User: The target is a protein-tyrosine-phosphatase from unclassified Candidatus Arthromitus.

Target sequence: MNILFVCTGNTCRSIMAEIILREKIMDRFGENDLKSFRIESAGIMADESTYISSNANKVLEEFYNKKFDSNRKSKLLDSKIIDNCDIILAVTRDHKKFIESNFCVKDNKLFTISEFVDECCDIVDPYMGDIEIYRATLLKLDYLLNKVLDKLNEFGG

Starting minibinder: NSAEKFFKDLVDALKKEAGSEAKEVTSSELVDFLKKNDIDPSADQEKIAKFFRELKENGLDYKLIS

Computed backbone of the complex, before any changes:
């Protein structure tokens, strides 16, 4: 199953979501089940010369007590990435609308993260904020991605 | 008023366990505290960030862990 997270720059929210979901699948189901997933992230306006935000990397490393690649490059969303995924999870309704307006995507493939799990609120951009808004963003993503994983597991059932 | 109670209860819980060292708080523990105080963890990023800032301003050392 191929899952794509999308934000603006692919420096924070979508990278955090990708890492958190990968860690949850590993923790809950183990490495063999992780191999049946492809989890990626991209940005609608990404500059591919940029990297993961230092604040995003710091809160992830604290949360998991391990190192992640601080030189992880941003990826620009394109049609090839969209065509290779089964589910697209955007961070906000505006990102979802942008994708709908700029790419050919089937409606049953594209959601916001919150919509996918029947929650109402978009994931706020922590850009220009202090480390505490990044930590709060991590907590929200961790909570929502538990629900995402539960919903994905129901299809196995 | 329930937001004030939430911050006080969580700060008090962290102080009981922290002593002079950083207190590790799991995301599950924090979500449980938020829900008990009628705070939706899927909605209010700014309220949770404000809580973390207040901990820092009061000198409470903490880590949010998985």
């Amino acid at each position: 199953m191929n899952i794509l997270f999308v934000c603006t720059g692919n420096t924070c929210r979508s990278i955090m979501a990708e890492i958190i979901l990968r860690e949850k699948i590993m923790d809950r189901f183990g490495e063999n089940d992780l191999k049946s997933f492809r989890i990626e992230s991209a940005g609608i306006m990404a500059d591919e010369s940029t990297y993961i935000s230092s604040n995003a990397n710091k809160v992830l490393e604290e949360f998991y007590n391990k190192k992640f690649d601080s030189n992880r490059k941003s990826k620009l969303l394109d049609s090839k990435i969209i065509d290779n995924c089964d589910i697209i999870l955007a961070v906000t309704r505006d990102h979802k609308k942008f994708i709908e307006s700029n790419f050919c995507v089937k409606d049953n493939k594209l959601f916001t993260i919150s919509e996918f799990v029947d929650e109402c609120c978009d994931i706020v951009d922590p850009y220009m904020g202090d480390i505490e808004i990044y930590r709060a963003t991590l907590l929200k993503l961790d909570y929502l991605l538990n629900k995402v994983l539960d919903k994905l597991n129901e299809f196995g059932g | 008023n329930s937001a004030e109670k939430f911050f006080k209860d969580l700060v008090d819980a962290l102080k009981k366990e922290a002593g002079s060292e950083a207190k590790e708080v799991t995301s599950s523990e924090l979500v449980d505290f938020l829900k008990k105080n009628d705070i939706d963890p899927s909605a209010d990023q700014e309220k949770i960030a404000k809580f973390f800032r207040e901990l820092k301003e009061n000198g409470l050392d903490y880590k949010l862990i998985s």

Expert: All structures and binding effects discussed here are computed, not measured.

User: In which direction does changing the binder's serine 66 to asparagine push binding?

Expert: Nowhere; predicted binding stays about level. Either residue touches target Phe63 and Tyr64 and forms a backbone-to-backbone hydrogen bond with Phe63, which needs no particular side chain. The starting design remains the running best.

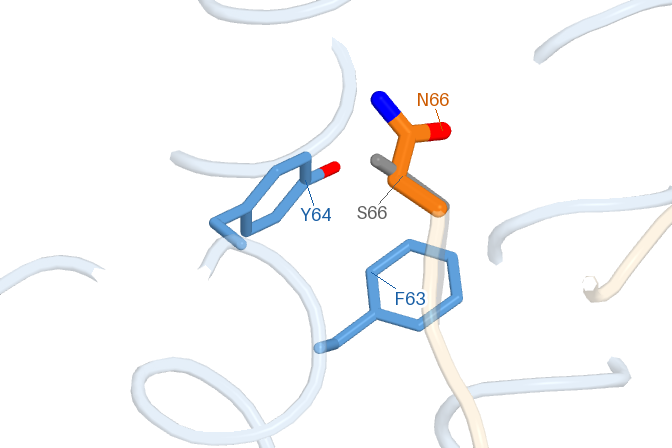
Serine 66 to asparagine, with the old side chain gray, the new one orange, and target Phe63 and Tyr64 blue. Each close-up shows one of several predicted models, with close polar atoms joined by dashes; the text follows the consensus of the predictions, so the two can differ.

User: Does leucine 64 to glutamine make a stronger binder or a weaker one?

Expert: Neither; it is predicted to bind equivalently, so leucine stays. Glutamine loses contact with target Arg135 but still lies against Phe63 and Leu139, which may be enough.

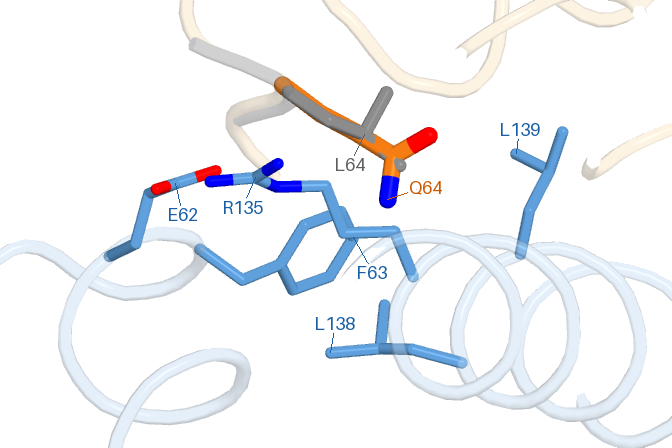
Leucine 64 to glutamine, near target Phe63, Arg135 and Leu139.

User: Would serine 42 to alanine change binding?

Expert: Yes, predicted binding strengthens, and this becomes the running best. Alanine gives up serine's hydrogen bond to target Glu119 and contact with Leu144, but still touches Glu119 and Tyr143 and keeps the backbone hydrogen bond to Lys140. Nearby, binder Gln45 trades its hydrogen bond to target Lys140 for packing against Ala136 and Thr137, so the loop and adjoining helix may settle better.

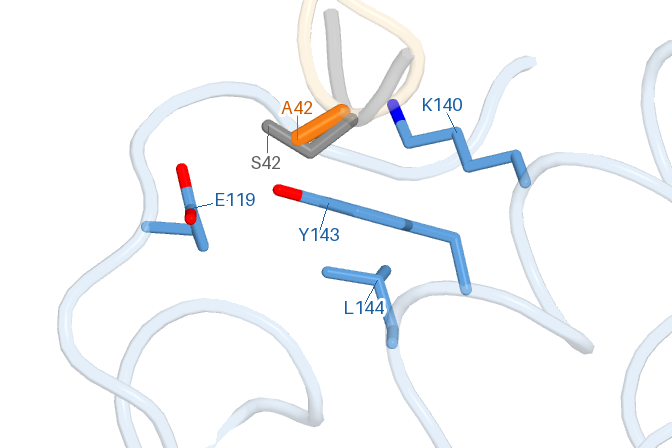
Serine 42 to alanine, with target Glu119, Lys140, Tyr143 and Leu144.

User: Is proline 41 to glutamate harmful or helpful?

Expert: Harmful in the prediction, so proline stays. Both residues touch target Tyr143, but binder Lys35 loses its hydrogen bond and packing with that tyrosine. Proline's rigidity may hold this region in place.

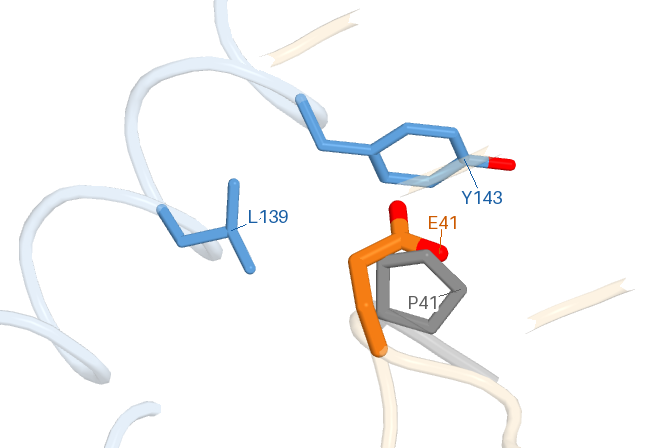
Proline 41 to glutamate, beside target Leu139 and Tyr143.

User: If the binder carried serine 27 to methionine and serine 66 to glycine, would binding get stronger?

Expert: No, it is expected to weaken greatly. Methionine adds contact with target Leu139 but loses serine's hydrogen bond to Asp142. Glycine keeps the backbone bond to target Phe63 while giving up packing against Phe63 and Tyr64. Either could be responsible, and neither is kept.

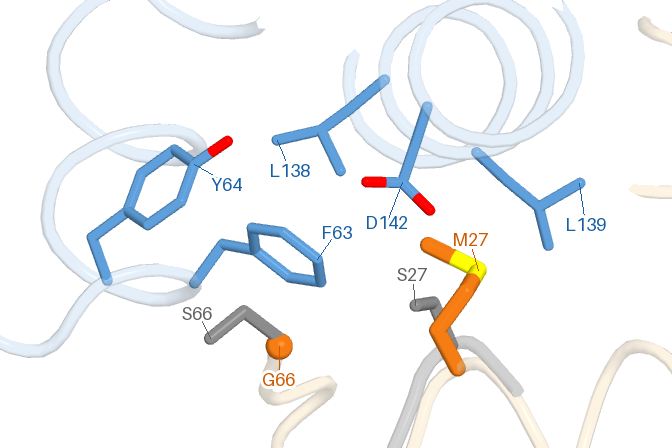
Serine 27 to methionine and serine 66 to glycine, with target Phe63, Tyr64, Leu139 and Asp142.

User: Could alanine 43 to proline with serine 66 to lysine cost the binder some grip?

Expert: Yes, the modelled grip loosens, and both are dropped. Alanine only grazes target Cys121, whereas proline reaches Leu139, Lys140 and Tyr143, and lysine adds a salt bridge to target Asp27. However, binder Lys35 and Ala42 lose target Tyr143 and Glu119 respectively, which may outweigh those gains.

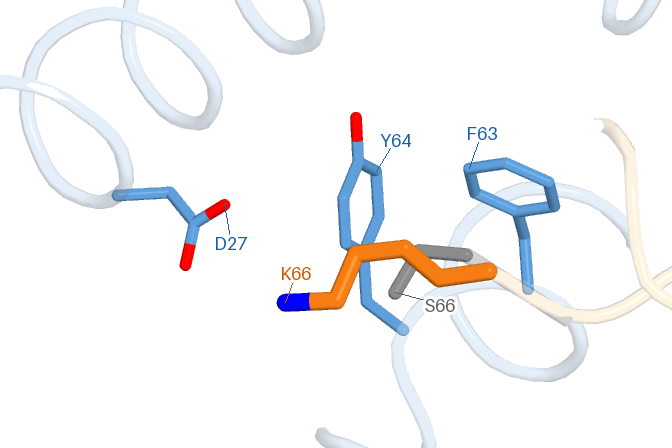
Serine 66 to lysine, with target Asp27, Phe63 and Tyr64.

User: Which way does serine 27 to tyrosine push binding?

Expert: Sharply downward in the prediction, so serine stays. Tyrosine reaches target Leu139 and Tyr143, even hydrogen bonding to the latter's backbone, but forfeits the bond to Asp142. Binder Tyr62 and Leu64 also stop resting against target Arg135, suggesting that bulk here disturbs the wider fit.

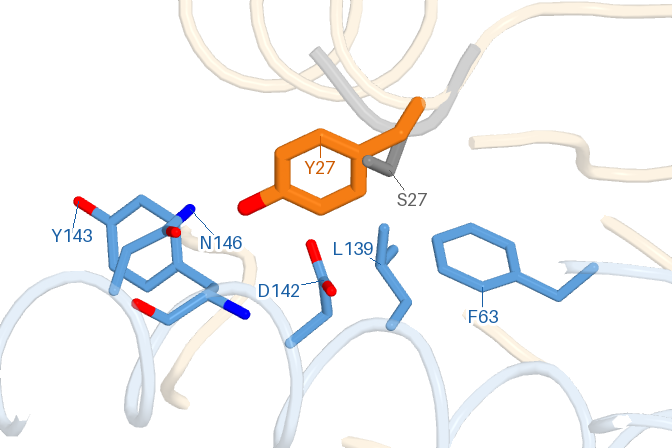
Serine 27 to tyrosine, among target Phe63, Leu139, Asp142 and Tyr143.

User: Is the variant with asparagine 37 to histidine and serine 66 to asparagine stronger or weaker than the running best?

Expert: Stronger, by prediction, and both replacements carry forward. Position 37 has no lasting target contact either way, and position 66 keeps its partners. Elsewhere, binder Asp61 gains a salt bridge to target Arg135, though it also nears the like-charged Glu132. Asn66 alone is neutral in the starting design, but His37 is never tested alone, so the credit stays with the pair.

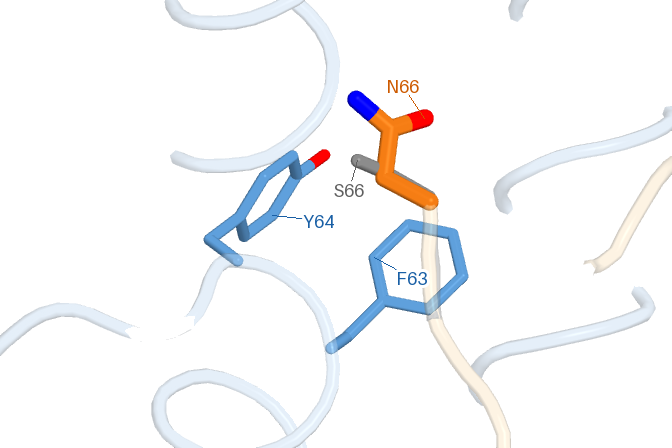
Serine 66 to asparagine, against target Phe63 and Tyr64.

User: Would serine 27 to threonine with alanine 42 to glycine bind any differently?

Expert: Yes, far more weakly in the model, so neither is kept. Threonine preserves the hydrogen bond to target Asp142 and adds contact with Leu139, while glycine loses alanine's packing against target Glu119 and Tyr143. Crowding from threonine, a looser loop from glycine, or both could explain it.

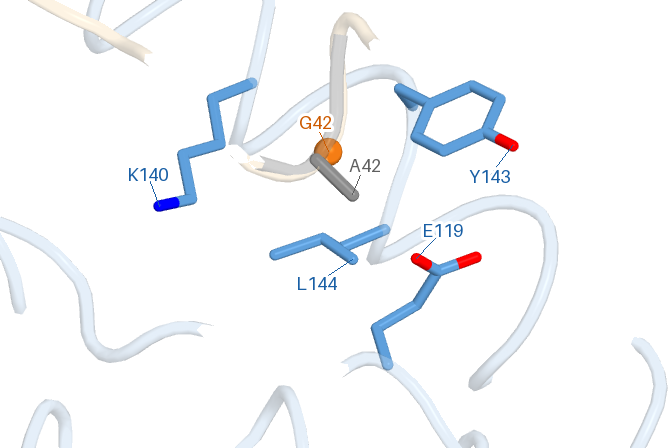
Alanine 42 to glycine, with target Glu119, Lys140 and Tyr143.

User: Is glutamate 46 to glutamine with arginine 53 to valine harmful or helpful?

Expert: Neither; the computed effect is roughly neutral, and the running best stands. Contact between binder position 46 and target Val124 fades. Valine still touches target Glu132 but loses arginine's salt bridge to Asp130, which therefore seems dispensable.

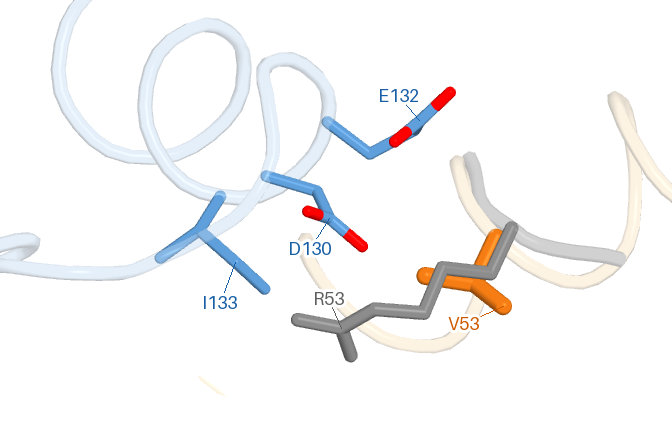
Arginine 53 to valine, near target Asp130, Glu132 and Ile133.

User: With proline 41 to tryptophan and alanine 49 to isoleucine, would binding get stronger?

Expert: No, it is predicted to weaken greatly, and both are dropped. Tryptophan adds contact with target Leu139 and isoleucine with target Ala136, yet binder Val31 and Lys35 lose target Tyr143. This echoes the other replacement of Pro41, although isoleucine may contribute.

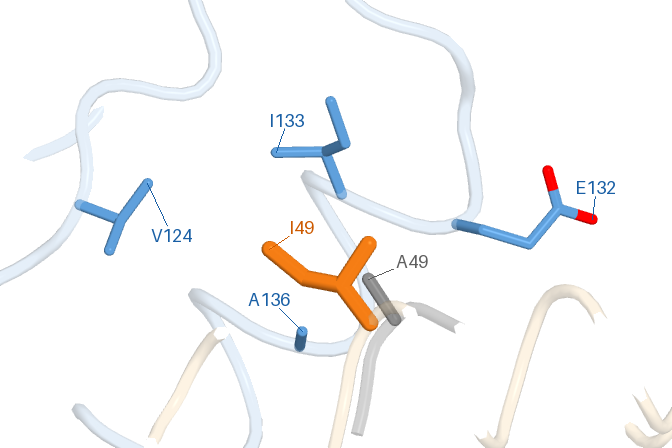
Alanine 49 to isoleucine, near target Val124, Glu132, Ile133 and Ala136.

User: Could serine 28 to asparagine cost some grip?

Expert: Yes, the predicted grip loosens, so serine stays. Neither residue steadily touches the target. Binder Lys56 and Asp61 lose their salt bridges to target Glu132 and Arg135, but the local contacts don't explain why.

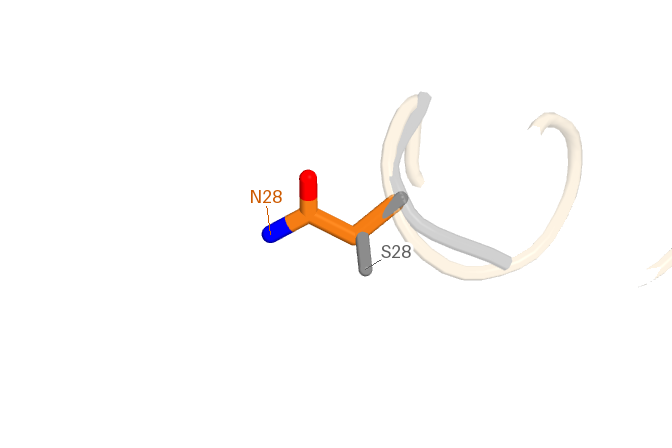
Serine 28 to asparagine, with no target residue close enough to draw.

User: Where do phenylalanine 52 to arginine and lysine 56 to phenylalanine together push binding?

Expert: Steeply downward by prediction, and neither is kept. The variant cannot be placed reliably, so its contacts are unknown. It removes both the ring lying against target Glu132, Arg135 and Ala136 and the lysine pairing with Glu132, and either loss could matter.

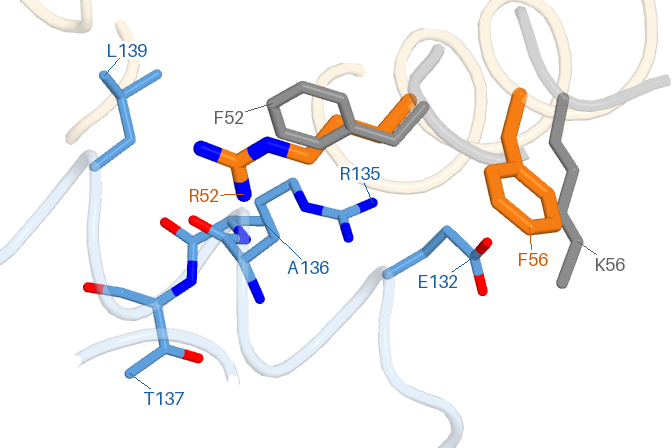
Phenylalanine 52 to arginine and lysine 56 to phenylalanine, laid onto the earlier design's pose near target Glu132, Arg135 and Ala136.

User: Does leucine 64 to glutamate with isoleucine 65 to valine make a stronger or weaker binder?

Expert: A much weaker one in the model, so both are dropped. Position 65 only brushes the target either way. Glutamate keeps target Phe63 and Leu139 and loses Arg135, just as the tolerated glutamine does. That suggests a cost for placing charge against hydrophobic residues, though valine's share is unknown.

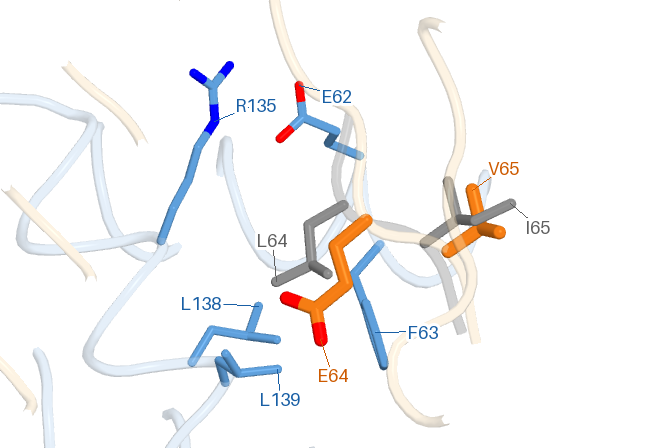
Leucine 64 to glutamate and isoleucine 65 to valine, with target Glu62, Phe63, Arg135 and Leu139.

User: Would phenylalanine 52 to leucine with aspartate 61 to glutamate change binding?

Expert: Yes, predicted binding weakens, and neither is kept. Leucine misses target Ala136, which phenylalanine reaches, and glutamate loses aspartate's salt bridge to target Arg135. Both preserve chemical character, so shape probably matters at one or both positions.

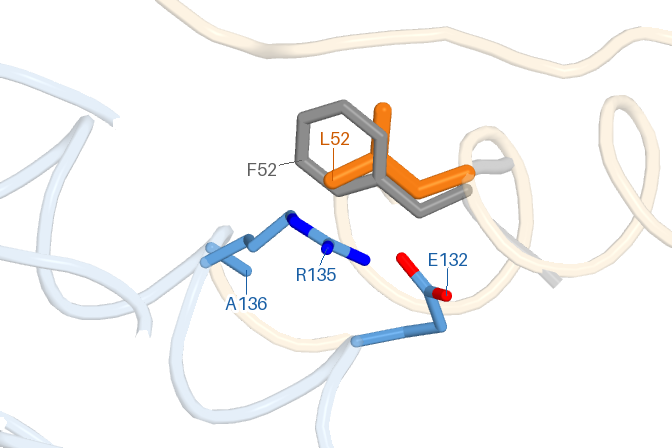
Phenylalanine 52 to leucine, with target Glu132, Arg135 and Ala136.

User: Is lysine 63 to arginine harmful or helpful?

Expert: Harmful, as modelled, so lysine stays. Lysine has no stable target contact, while arginine hydrogen bonds to the backbone of target Glu62. However, binder Lys56 and Asp61 lose their salt bridges, possibly a poor trade.

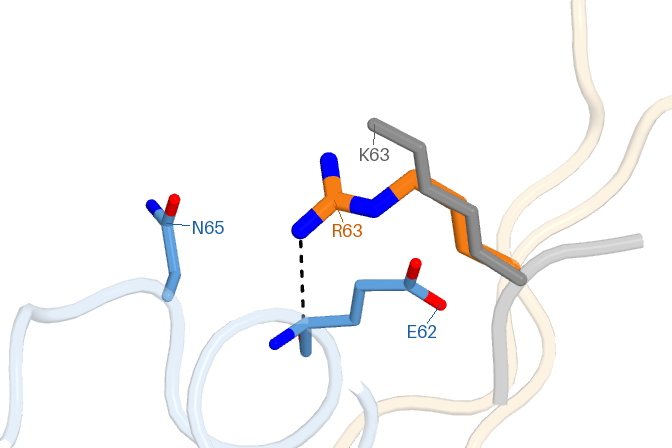
Lysine 63 to arginine, near target Glu62 and Asn65.

User: If the binder carried serine 2 to arginine, would binding get stronger?

Expert: No, it is expected to stay about the same, and serine remains. Neither residue holds a target contact. The salt bridges from binder Lys56 and Asp61 vanish here too, so their loss alone seems insufficient to explain other setbacks.

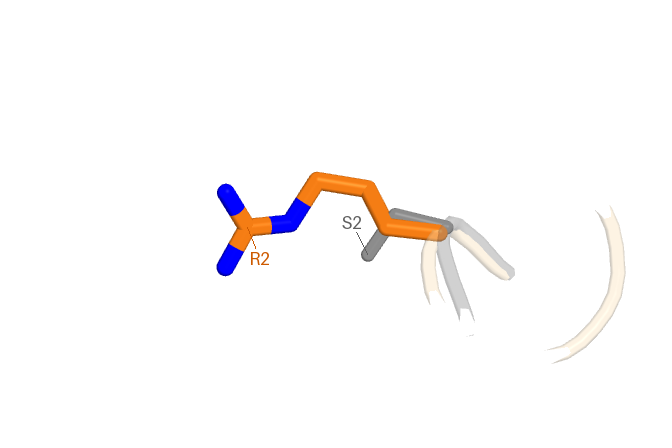
Serine 2 to arginine, with no target residue near enough to show.

User: Could leucine 34 to isoleucine cost some grip?

Expert: Yes, the predicted grip loosens greatly, so leucine stays. Both residues merely graze target Leu139. Binder Tyr62 gains contacts with target Glu132 and Arg135 as binder Lys56 and Asp61 lose their bridges, which hardly explains so large a drop. Isoleucine's branching near the backbone may disturb the binder's helix.

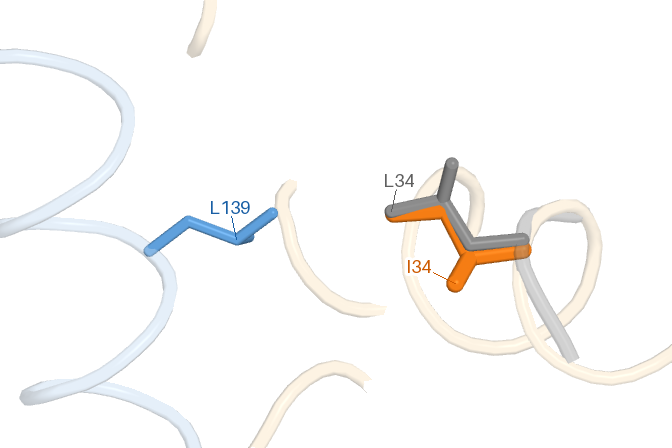
Leucine 34 to isoleucine, beside target Leu139.

User: Which design is best overall, and what does this target want?

Expert: The best combines serine 42 to alanine, asparagine 37 to histidine and serine 66 to asparagine. It is predicted to bind far better than the start, with a confidently modelled interface.

Final sequence: NSAEKFFKDLVDALKKEAGSEAKEVTSSELVDFLKKHDIDPAADQEKIAKFFRELKENGLDYKLIN

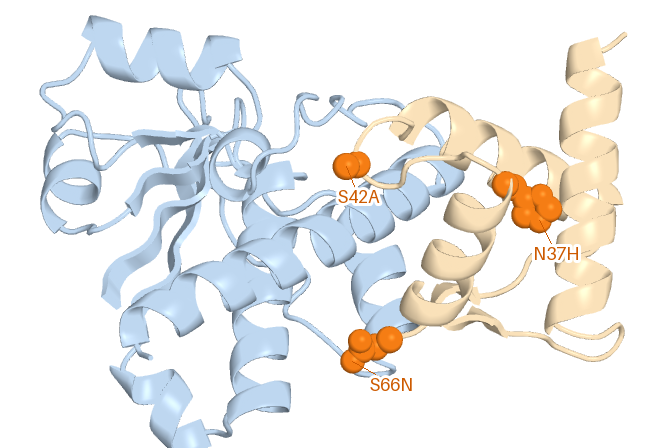
The final complex, with the target pale blue, the binder pale orange, and side chains that differ from the start as orange spheres.

The predictions favor hydrophobic cover from the binder: Leu30, Ile48 and Leu64 around target Leu139, Phe52 over target Ala136, and Val31 and a rigid Pro41 joining Lys35 at target Tyr143. Binder position 64, which also meets target Phe63, tolerates uncharged glutamine. Small residues are favored at binder positions 27, where serine bonds to target Asp142, and 42, where alanine beats serine.

Polar contacts complete the interface. Binder Gln45 hydrogen bonds to target Val124 and Thr137, binder Asn66 pairs backbones with target Phe63, and binder Lys56 and Asp61 bridge to target Glu132 and Arg135, though those bridges appear not to be essential.

In the binder, the predictions disfavor bulk at 27, asparagine at 28, isoleucine at 34, replacing Pro41, and arginine at 63. Paired replacements also cast doubt on glycine at 42 or 66, negative charge at 64, and removing Phe52. Larger side chains that add contacts often fare worse when existing contacts elsewhere give way.